# Editing a minibinder against 3-hydroxyacyl-CoA dehydrogenase

The target is 3-hydroxyacyl-CoA dehydrogenase from Leucobacter.

Target sequence: MSMPLSRQPPEHAARMFPQRGRRALDDDSPTAASPADLPQIGKLPRLEARVIGAIAVFAFEAVEGSRQVAQLGRWITADVSDELREIRRLNVERRSLYRDSRRIVPVVGRVRITSPARWVTEAAVVLLTPSRARAVAMRFEVIRGRWQATSISVL

Starting binder sequence: SREERILRRAFRMLAQLLSPDEAVRILRRFIQRRFGGSPRARRILRRLKRAFKRYLEEFRRERRRRR

Folding the sequences together gives this model.
Amino acid sequence: MSMPLSRQPPEHAARMFPQRGRRALDDDSPTAASPADLPQIGKLPRLEARVIGAIAVFAFEAVEGSRQVAQLGRWITADVSDELREIRRLNVERRSLYRDSRRIVPVVGRVRITSPARWVTEAAVVLLTPSRARAVAMRFEVIRGRWQATSISVL
Amino acid sequence: SREERILRRAFRMLAQLLSPDEAVRILRRFIQRRFGGSPRARRILRRLKRAFKRYLEEFRRERRRRR
């Protein structure tokens, strides 16, 4: 399965996105968009459930060892890439130790998307597998003009 | 911590998509895989279980009222 192509046509509404209010002392507050990203945020399409679901499948397959983390490409930050590679390495080592060559191909079940800010998308994806339901939790932020996952937890 | 915030947010979203029991099972397995038996993992799981119990009680009350 290839990484889905995200179509980003020029759509214009230049919108101011910052959350007005107190400086965030709370870890749940969205980060204000950087000045360099403000003009480009209005041109970006919102993330669709189809795209988010595909990214979730790629992330699941990557941590389970059947897909390279590099195949997530520019959809993830360097920090997320490093974290996924570490998790993948541990899982591959464990599977090798137990001689577990099974390949699980998940199917996207349900997707929930919330947008705390125009430049932030949070999502949960249910993945259906033969043995149990799995899930992927993700946070995307607009960074230098494109959506990138700043957090991925394969649950 | 940042991980705890992310997990708490994920839990709320999953509880809305799945039964609360399924959400708890997913989260417990993840914490065990990610953190093992570390003191941090035990603290995270305890905090999430407390928040989860209150959510379950509210969820069950709302279902009864909709009958």

All structures and binding effects here are computed, and only experiments could confirm them.

## Helix 1 and its surroundings

Round 1. What does R8->F + E58->F do to the starting binder?

Prediction: It is predicted to bind more tightly and becomes the reference, the best design so far, on which further edits are made. Neither position, in helix 1 and helix 3 respectively, keeps contact with the target before or after. Binder R9 newly packs against target D28, but the contacts do not show how either phenylalanine helps.

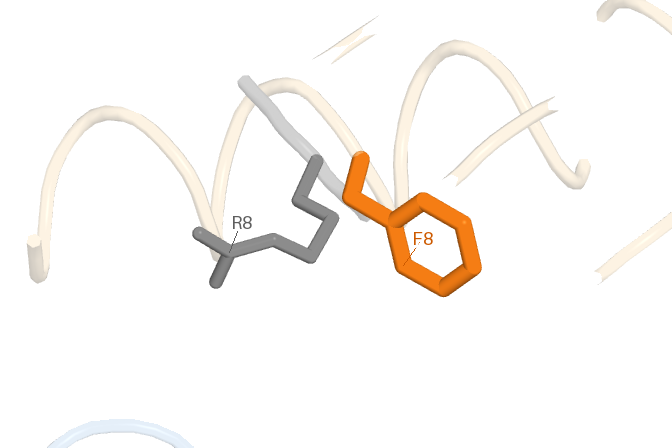
R8->F is shown with the old side chain gray and the new one orange; target residues, blue in close-ups, are too distant to appear here. Only one of the repeated predictions is pictured each time, with dashes for its possible hydrogen bonds; the text goes by what most predictions agree on, which may be fewer bonds.

Round 2. How does M13->W + R29->I fare?

Prediction: The variant is predicted to bind more weakly, so the reference stays. Binder M13, in helix 1, lies against target strand residues R112, E122, A123 and A124. Tryptophan loses E122, the pose shifts, and binder L17 loses its backbone hydrogen bond to target R110. In helix 2, I29 still touches target R132 and removes a pairing of like charges, so the bulky ring seems the likelier cause.

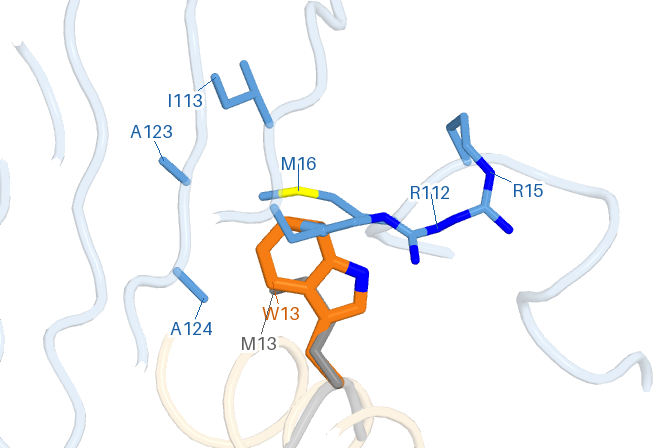
M13->W is shown with target R15, M16, R112, I113, A123 and A124, the old binder laid onto the new pose.

Round 3. What follows from A10->I + M13->Q + F30->L?

Prediction: This design is predicted to bind far more weakly and is dropped. In the reference, binder A10 grazes target A124, A137 and L155, M13 lies across the strands, and F30 in helix 2 rests on target V154 and L155. The variant cannot be placed reliably. Crowding at 10, polarity at 13 and the lost ring at 30 are all plausible causes.

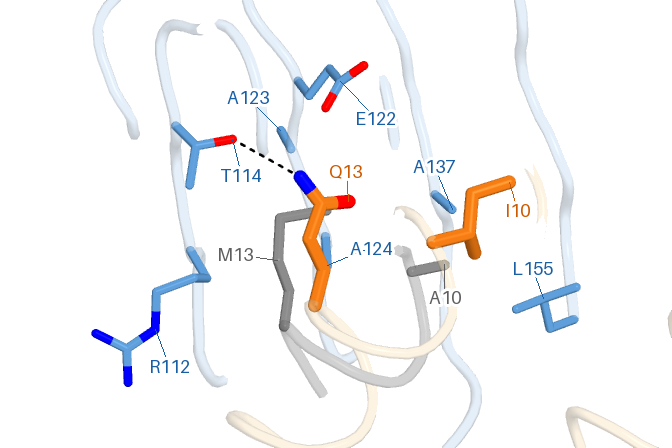
M13->Q + A10->I is shown with target R112, T114, E122, A123, A124, A137 and L155.

Round 4. What happens with R9->L + Q16->M + F30->I?

Prediction: The binder is predicted to bind much more weakly, and the reference stands. Binder R9 forms salt bridges with target D28 and E122, and binder Q16 hydrogen-bonds to target R112. Leucine and methionine cannot reproduce those polar links, while isoleucine may fit target V154 and L155 less well than F30. With no dependable pose, this remains inference.

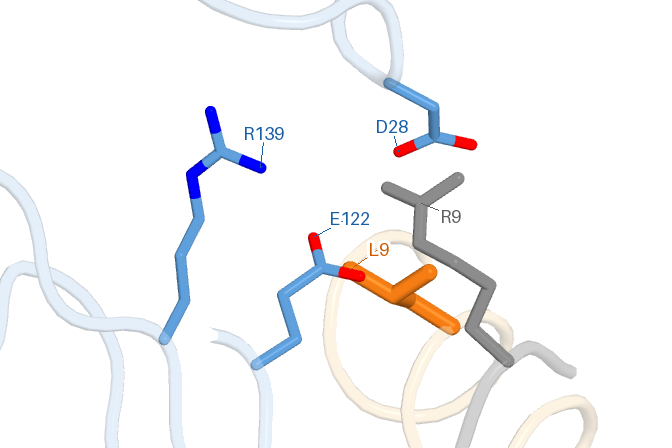
R9->L is shown with target D28, E122 and R139, the variant laid onto the reference pose.

Round 5. How does I6->H + L17->E compare with the reference?

Prediction: It is predicted to bind more weakly and is not kept. Binder I6 only brushes the target, whereas H6 meets target A137 and S151 and hydrogen-bonds to S153. Binder E17 gains a salt bridge with target R112 but gives up leucine's packing against target V111, A124 and V126 and its backbone hydrogen bond to R110. The pose shifts, and the new polar links apparently fail to repay those losses.

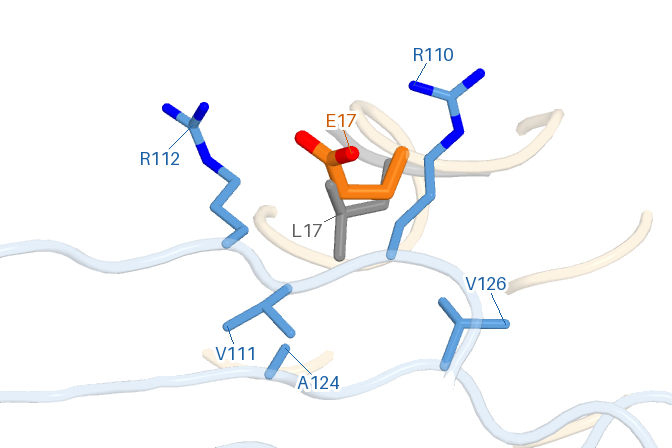
L17->E is shown with target R110, V111, R112, A124 and V126.

Round 6. What comes of A10->I + M13->R + L18->W?

Prediction: The edited binder is predicted to bind far more weakly and is set aside. No trustworthy pose emerges. In the reference, binder A10 and M13 face the strands, and L18, in the loop after helix 1, touches target V126. Arginine at 13 would bring positive charge beside target R112, and the larger side chains at 10 and 18 may not fit.

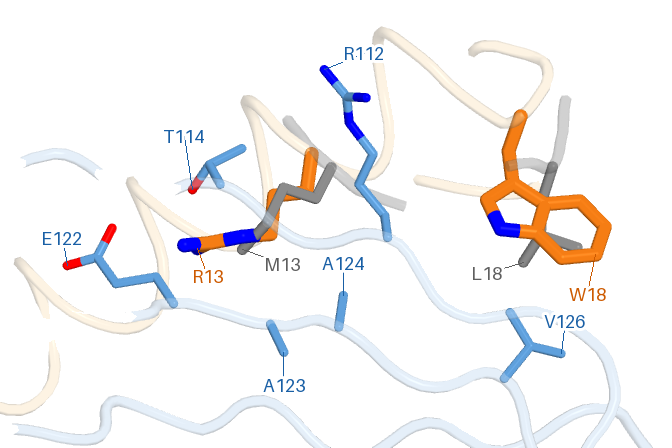
M13->R + L18->W is shown on the reference pose with target R112, T114, E122, A123, A124 and V126.

## The rim of the interface and beyond

Round 7. What is the effect of A15->L + A51->E?

Prediction: The design is predicted to bind more tightly, and both edits enter the reference. Neither position, in helix 1 and helix 3 respectively, has a lasting target contact in either form. Elsewhere, binder I26 gains packing against target A135. An indirect effect on how the helices sit together is possible.

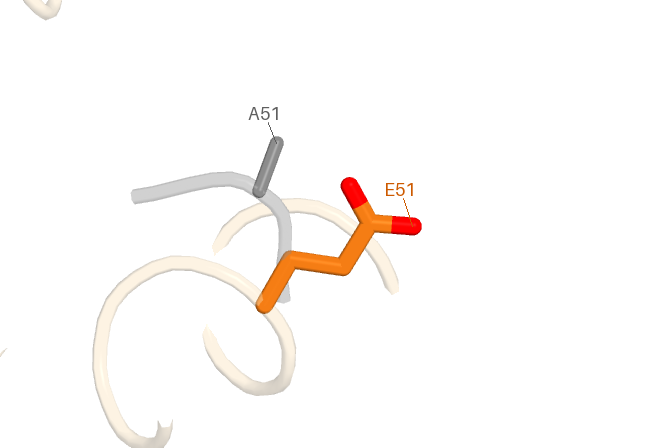
A51->E is shown, with no target residue near enough to draw.

Round 8. What does R9->Q + L27->I do?

Prediction: The variant is predicted to bind about as tightly as the reference, which is retained. Binder Q9 only grazes target E122, losing arginine's salt bridges to target D28 and E122 but also its like-charge pairing with target R139. These effects may offset each other. In helix 2, either side chain at 27 just brushes target L155.

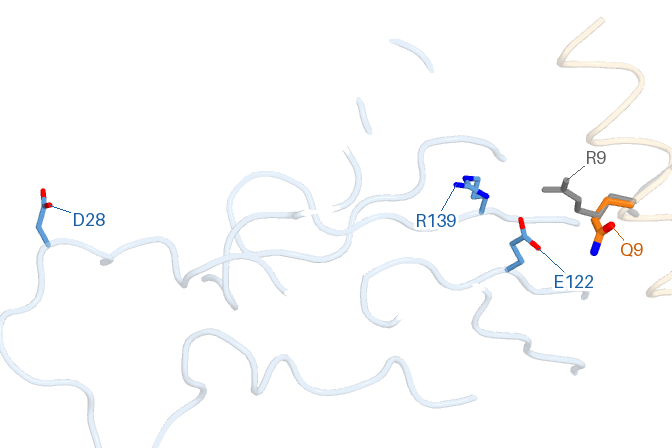
R9->Q is shown with target D28, E122 and R139.

Round 9. How does the binder respond to R5->Q + R33->F?

Prediction: It is predicted to bind more weakly, so neither edit stays. Binder Q5 touches target D28 without the former salt bridge. Binder R33, in helix 2, hydrogen-bonds to the backbone of target V154 and L155 despite the nearby charge of target R134. Phenylalanine instead meets target M3 in a shifted pose. Its ring cannot supply those hydrogen bonds, which may account for the loss.

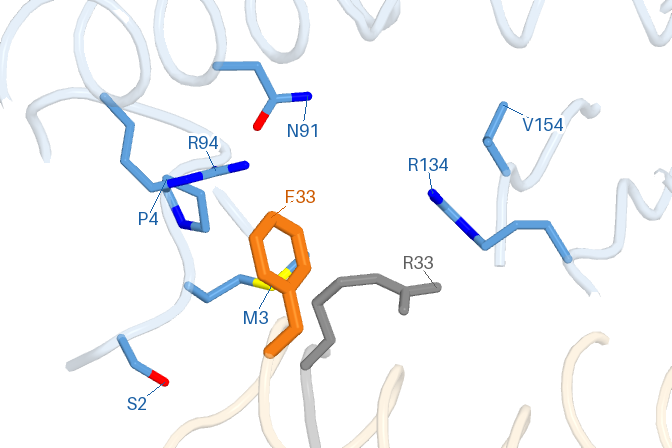
R33->F is shown with target residues including M3, R94, R134 and V154.

## The face against the target's strands

Round 10. What happens with L17->R + R33->L?

Prediction: This variant is predicted to bind far more weakly and is discarded. It has no reliable pose. Binder L17 normally lies against target R110, R112, A124 and V126, so arginine would replace nonpolar packing with a charge beside two like charges. Leucine at 33 also cannot make arginine's hydrogen bonds to the target backbone. Either change could contribute.

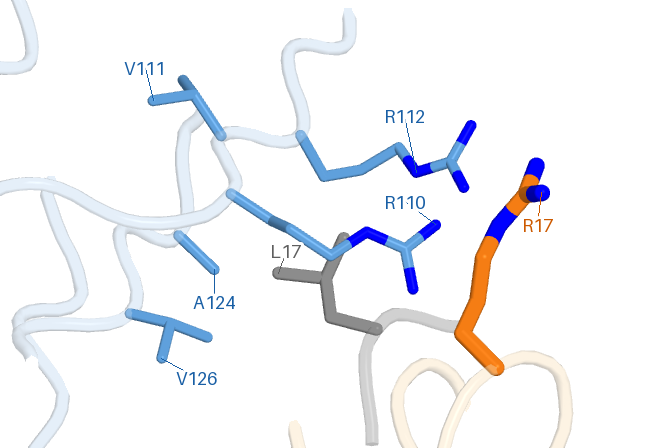
L17->R is shown on the reference pose with target R110, V111, R112, A124 and V126.

Round 11. Where does I6->Y + L18->W lead?

Prediction: The design is predicted to bind much more weakly, leaving the reference unchanged. Binder I6 lightly touches target S151, and binder L18 rests on target V126; the variant's contacts are uncertain. Large rings may keep the binder from lying flat. Both variants carrying W18 fare badly, though neither tests it alone.

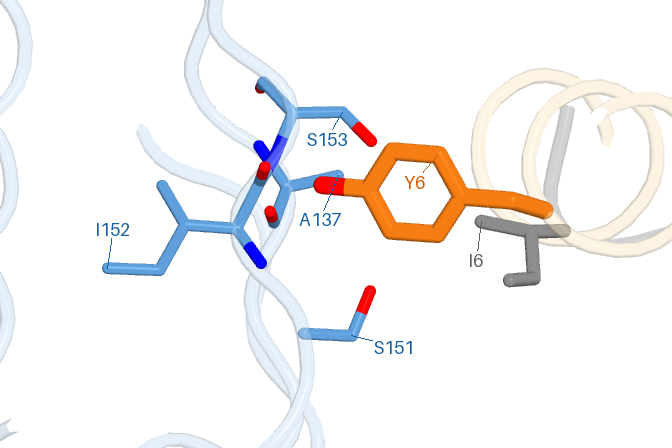
I6->Y is shown on the reference pose with target A137, S151, I152 and S153.

Round 12. How does A10->V + M13->L + R29->K fare?

Prediction: It is predicted to bind far more weakly and is not carried forward. Binder V10 presses on target A137, which alanine only grazes, and K29 keeps the like charge near target R132 while losing the packing. Binder L13 merely skims target T114 and A124, in place of methionine's broad contact. The pose shifts, and binder R33 loses its hydrogen bond to target V154. Branched leucine may lack methionine's reach, although the accompanying edits could also matter.

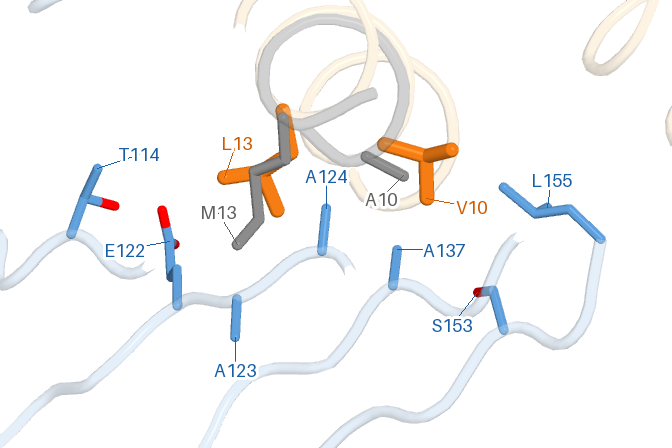
M13->L + A10->V is shown with target residues including T114, A124 and A137, the old binder laid onto the new pose.

## Helix 3 and the flanks of the interface

Round 13. What does F52->Y do on its own?

Prediction: The binder is predicted to bind more tightly and becomes the new reference. The edit adds a hydroxyl to a ring in helix 3 and, being alone, earns the credit. Neither ring holds a steady target contact, so the interface offers no explanation.

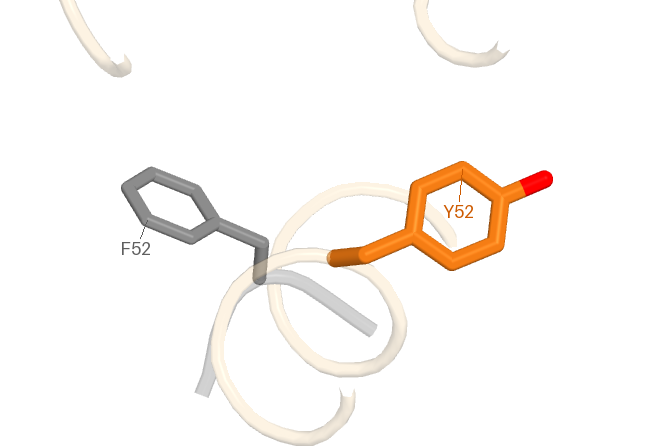
F52->Y is shown with the old binder laid onto the new pose and no target residue close enough to draw.

Round 14. What about R64->L + R67->Q?

Prediction: The variant is predicted to bind about as tightly as before, and the reference is kept. Both positions lie at the binder's C-terminal end, without persistent target contact before or after. Binder L15 gains packing against target F17, to no evident benefit.

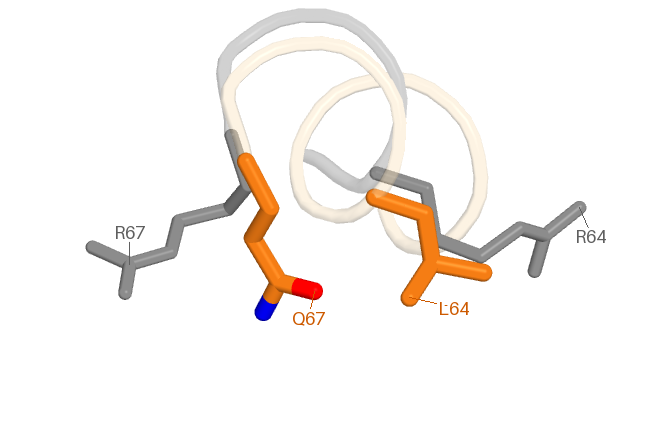
R64->L + R67->Q is shown, with no target residue within drawing range.

Round 15. What results from F30->E + F58->L + E62->Y?

Prediction: This design is predicted to bind far more weakly and is rejected. Binder E30 touches target L155, as F30 does, but the binder adopts a different pose. Positions 58 and 62 in helix 3 remain without steady contacts. A charge against nonpolar leucine is a likely cost, though removing F58, introduced in round 1, may matter too.

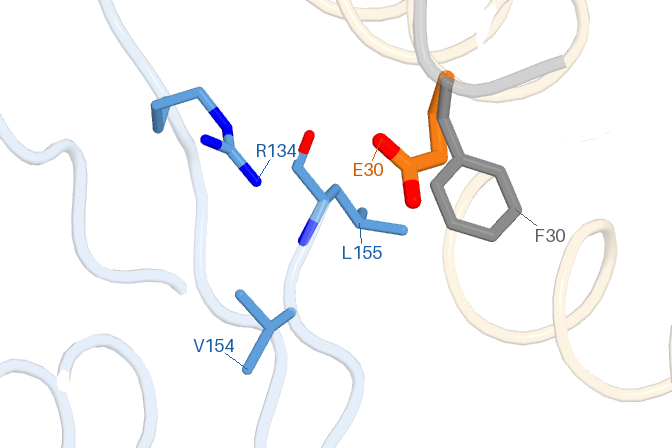
F30->E is shown with target R134, V154 and L155, the old binder laid onto the new pose.

Round 16. How does R5->E + L48->A + E62->H compare?

Prediction: It is predicted to bind more tightly, and all three edits join the reference. Binder E5 loses arginine's salt bridges to target D27 and D28, and binder positions 48 and 62 have no steady contacts either way. As the pose shifts, binder R2 gains a salt bridge with target E141, and binder I6 and A10 settle against target R139 and A137, respectively. Binder R9 loses its bridge to target D28, and binder L17 leaves target V111. Release from the acidic patch may let helix 1 seat better on the strands, but no edit is isolated.

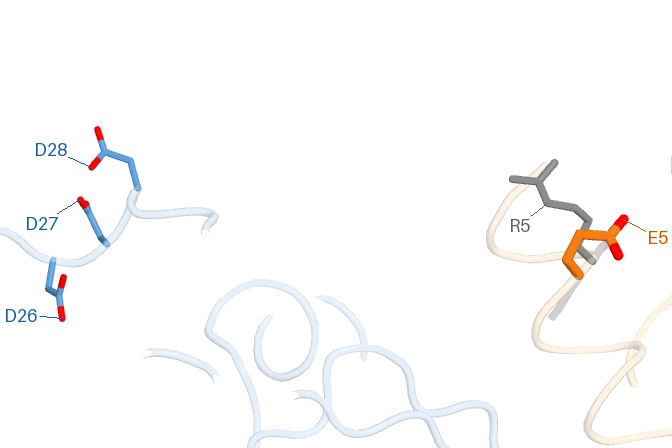
R5->E is shown with target D26, D27 and D28.

## The whole interface

The best design is that of round 16, predicted to bind far more tightly than the start, with a confidently modelled interface. It carries R5->E + R8->F + A15->L + L48->A + A51->E + F52->Y + E58->F + E62->H.

Final binder sequence: SREEEILFRAFRMLLQLLSPDEAVRILRRFIQRRFGGSPRARRILRRAKREYKRYLEFFRRHRRRRR

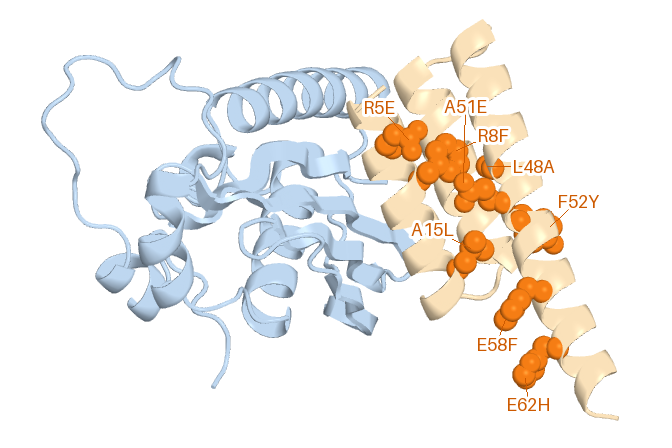
The final complex is shown with the target pale blue, the binder pale orange and side chains that differ from the start as orange spheres.

The predictions favor a binder that lays modestly sized nonpolar side chains across the target's strands. Binder A10 sits on target A137, flexible M13 spans target R112 and E122 to A124, and leucines 14, 17 and 18 cover target A124, V126 and A135. From helix 2, binder I26 and aromatic F30 pack around target L155.

Polar links border this patch: binder R2 to target E141, binder Q16 to target R112, and binder R33 to the backbone of target V154. Binder R9 pairs with target E122 but appears replaceable, and salt bridges to target D27 and D28 seem dispensable.

The predictions disfavor designs with charge at binder positions 13, 17 or 30, extra bulk at 10 or 18, a nonpolar residue at 33, or any tested replacement of M13, although all of these come from combined edits. They favor preserving the central contacts and varying positions outside them, where every retained edit lies.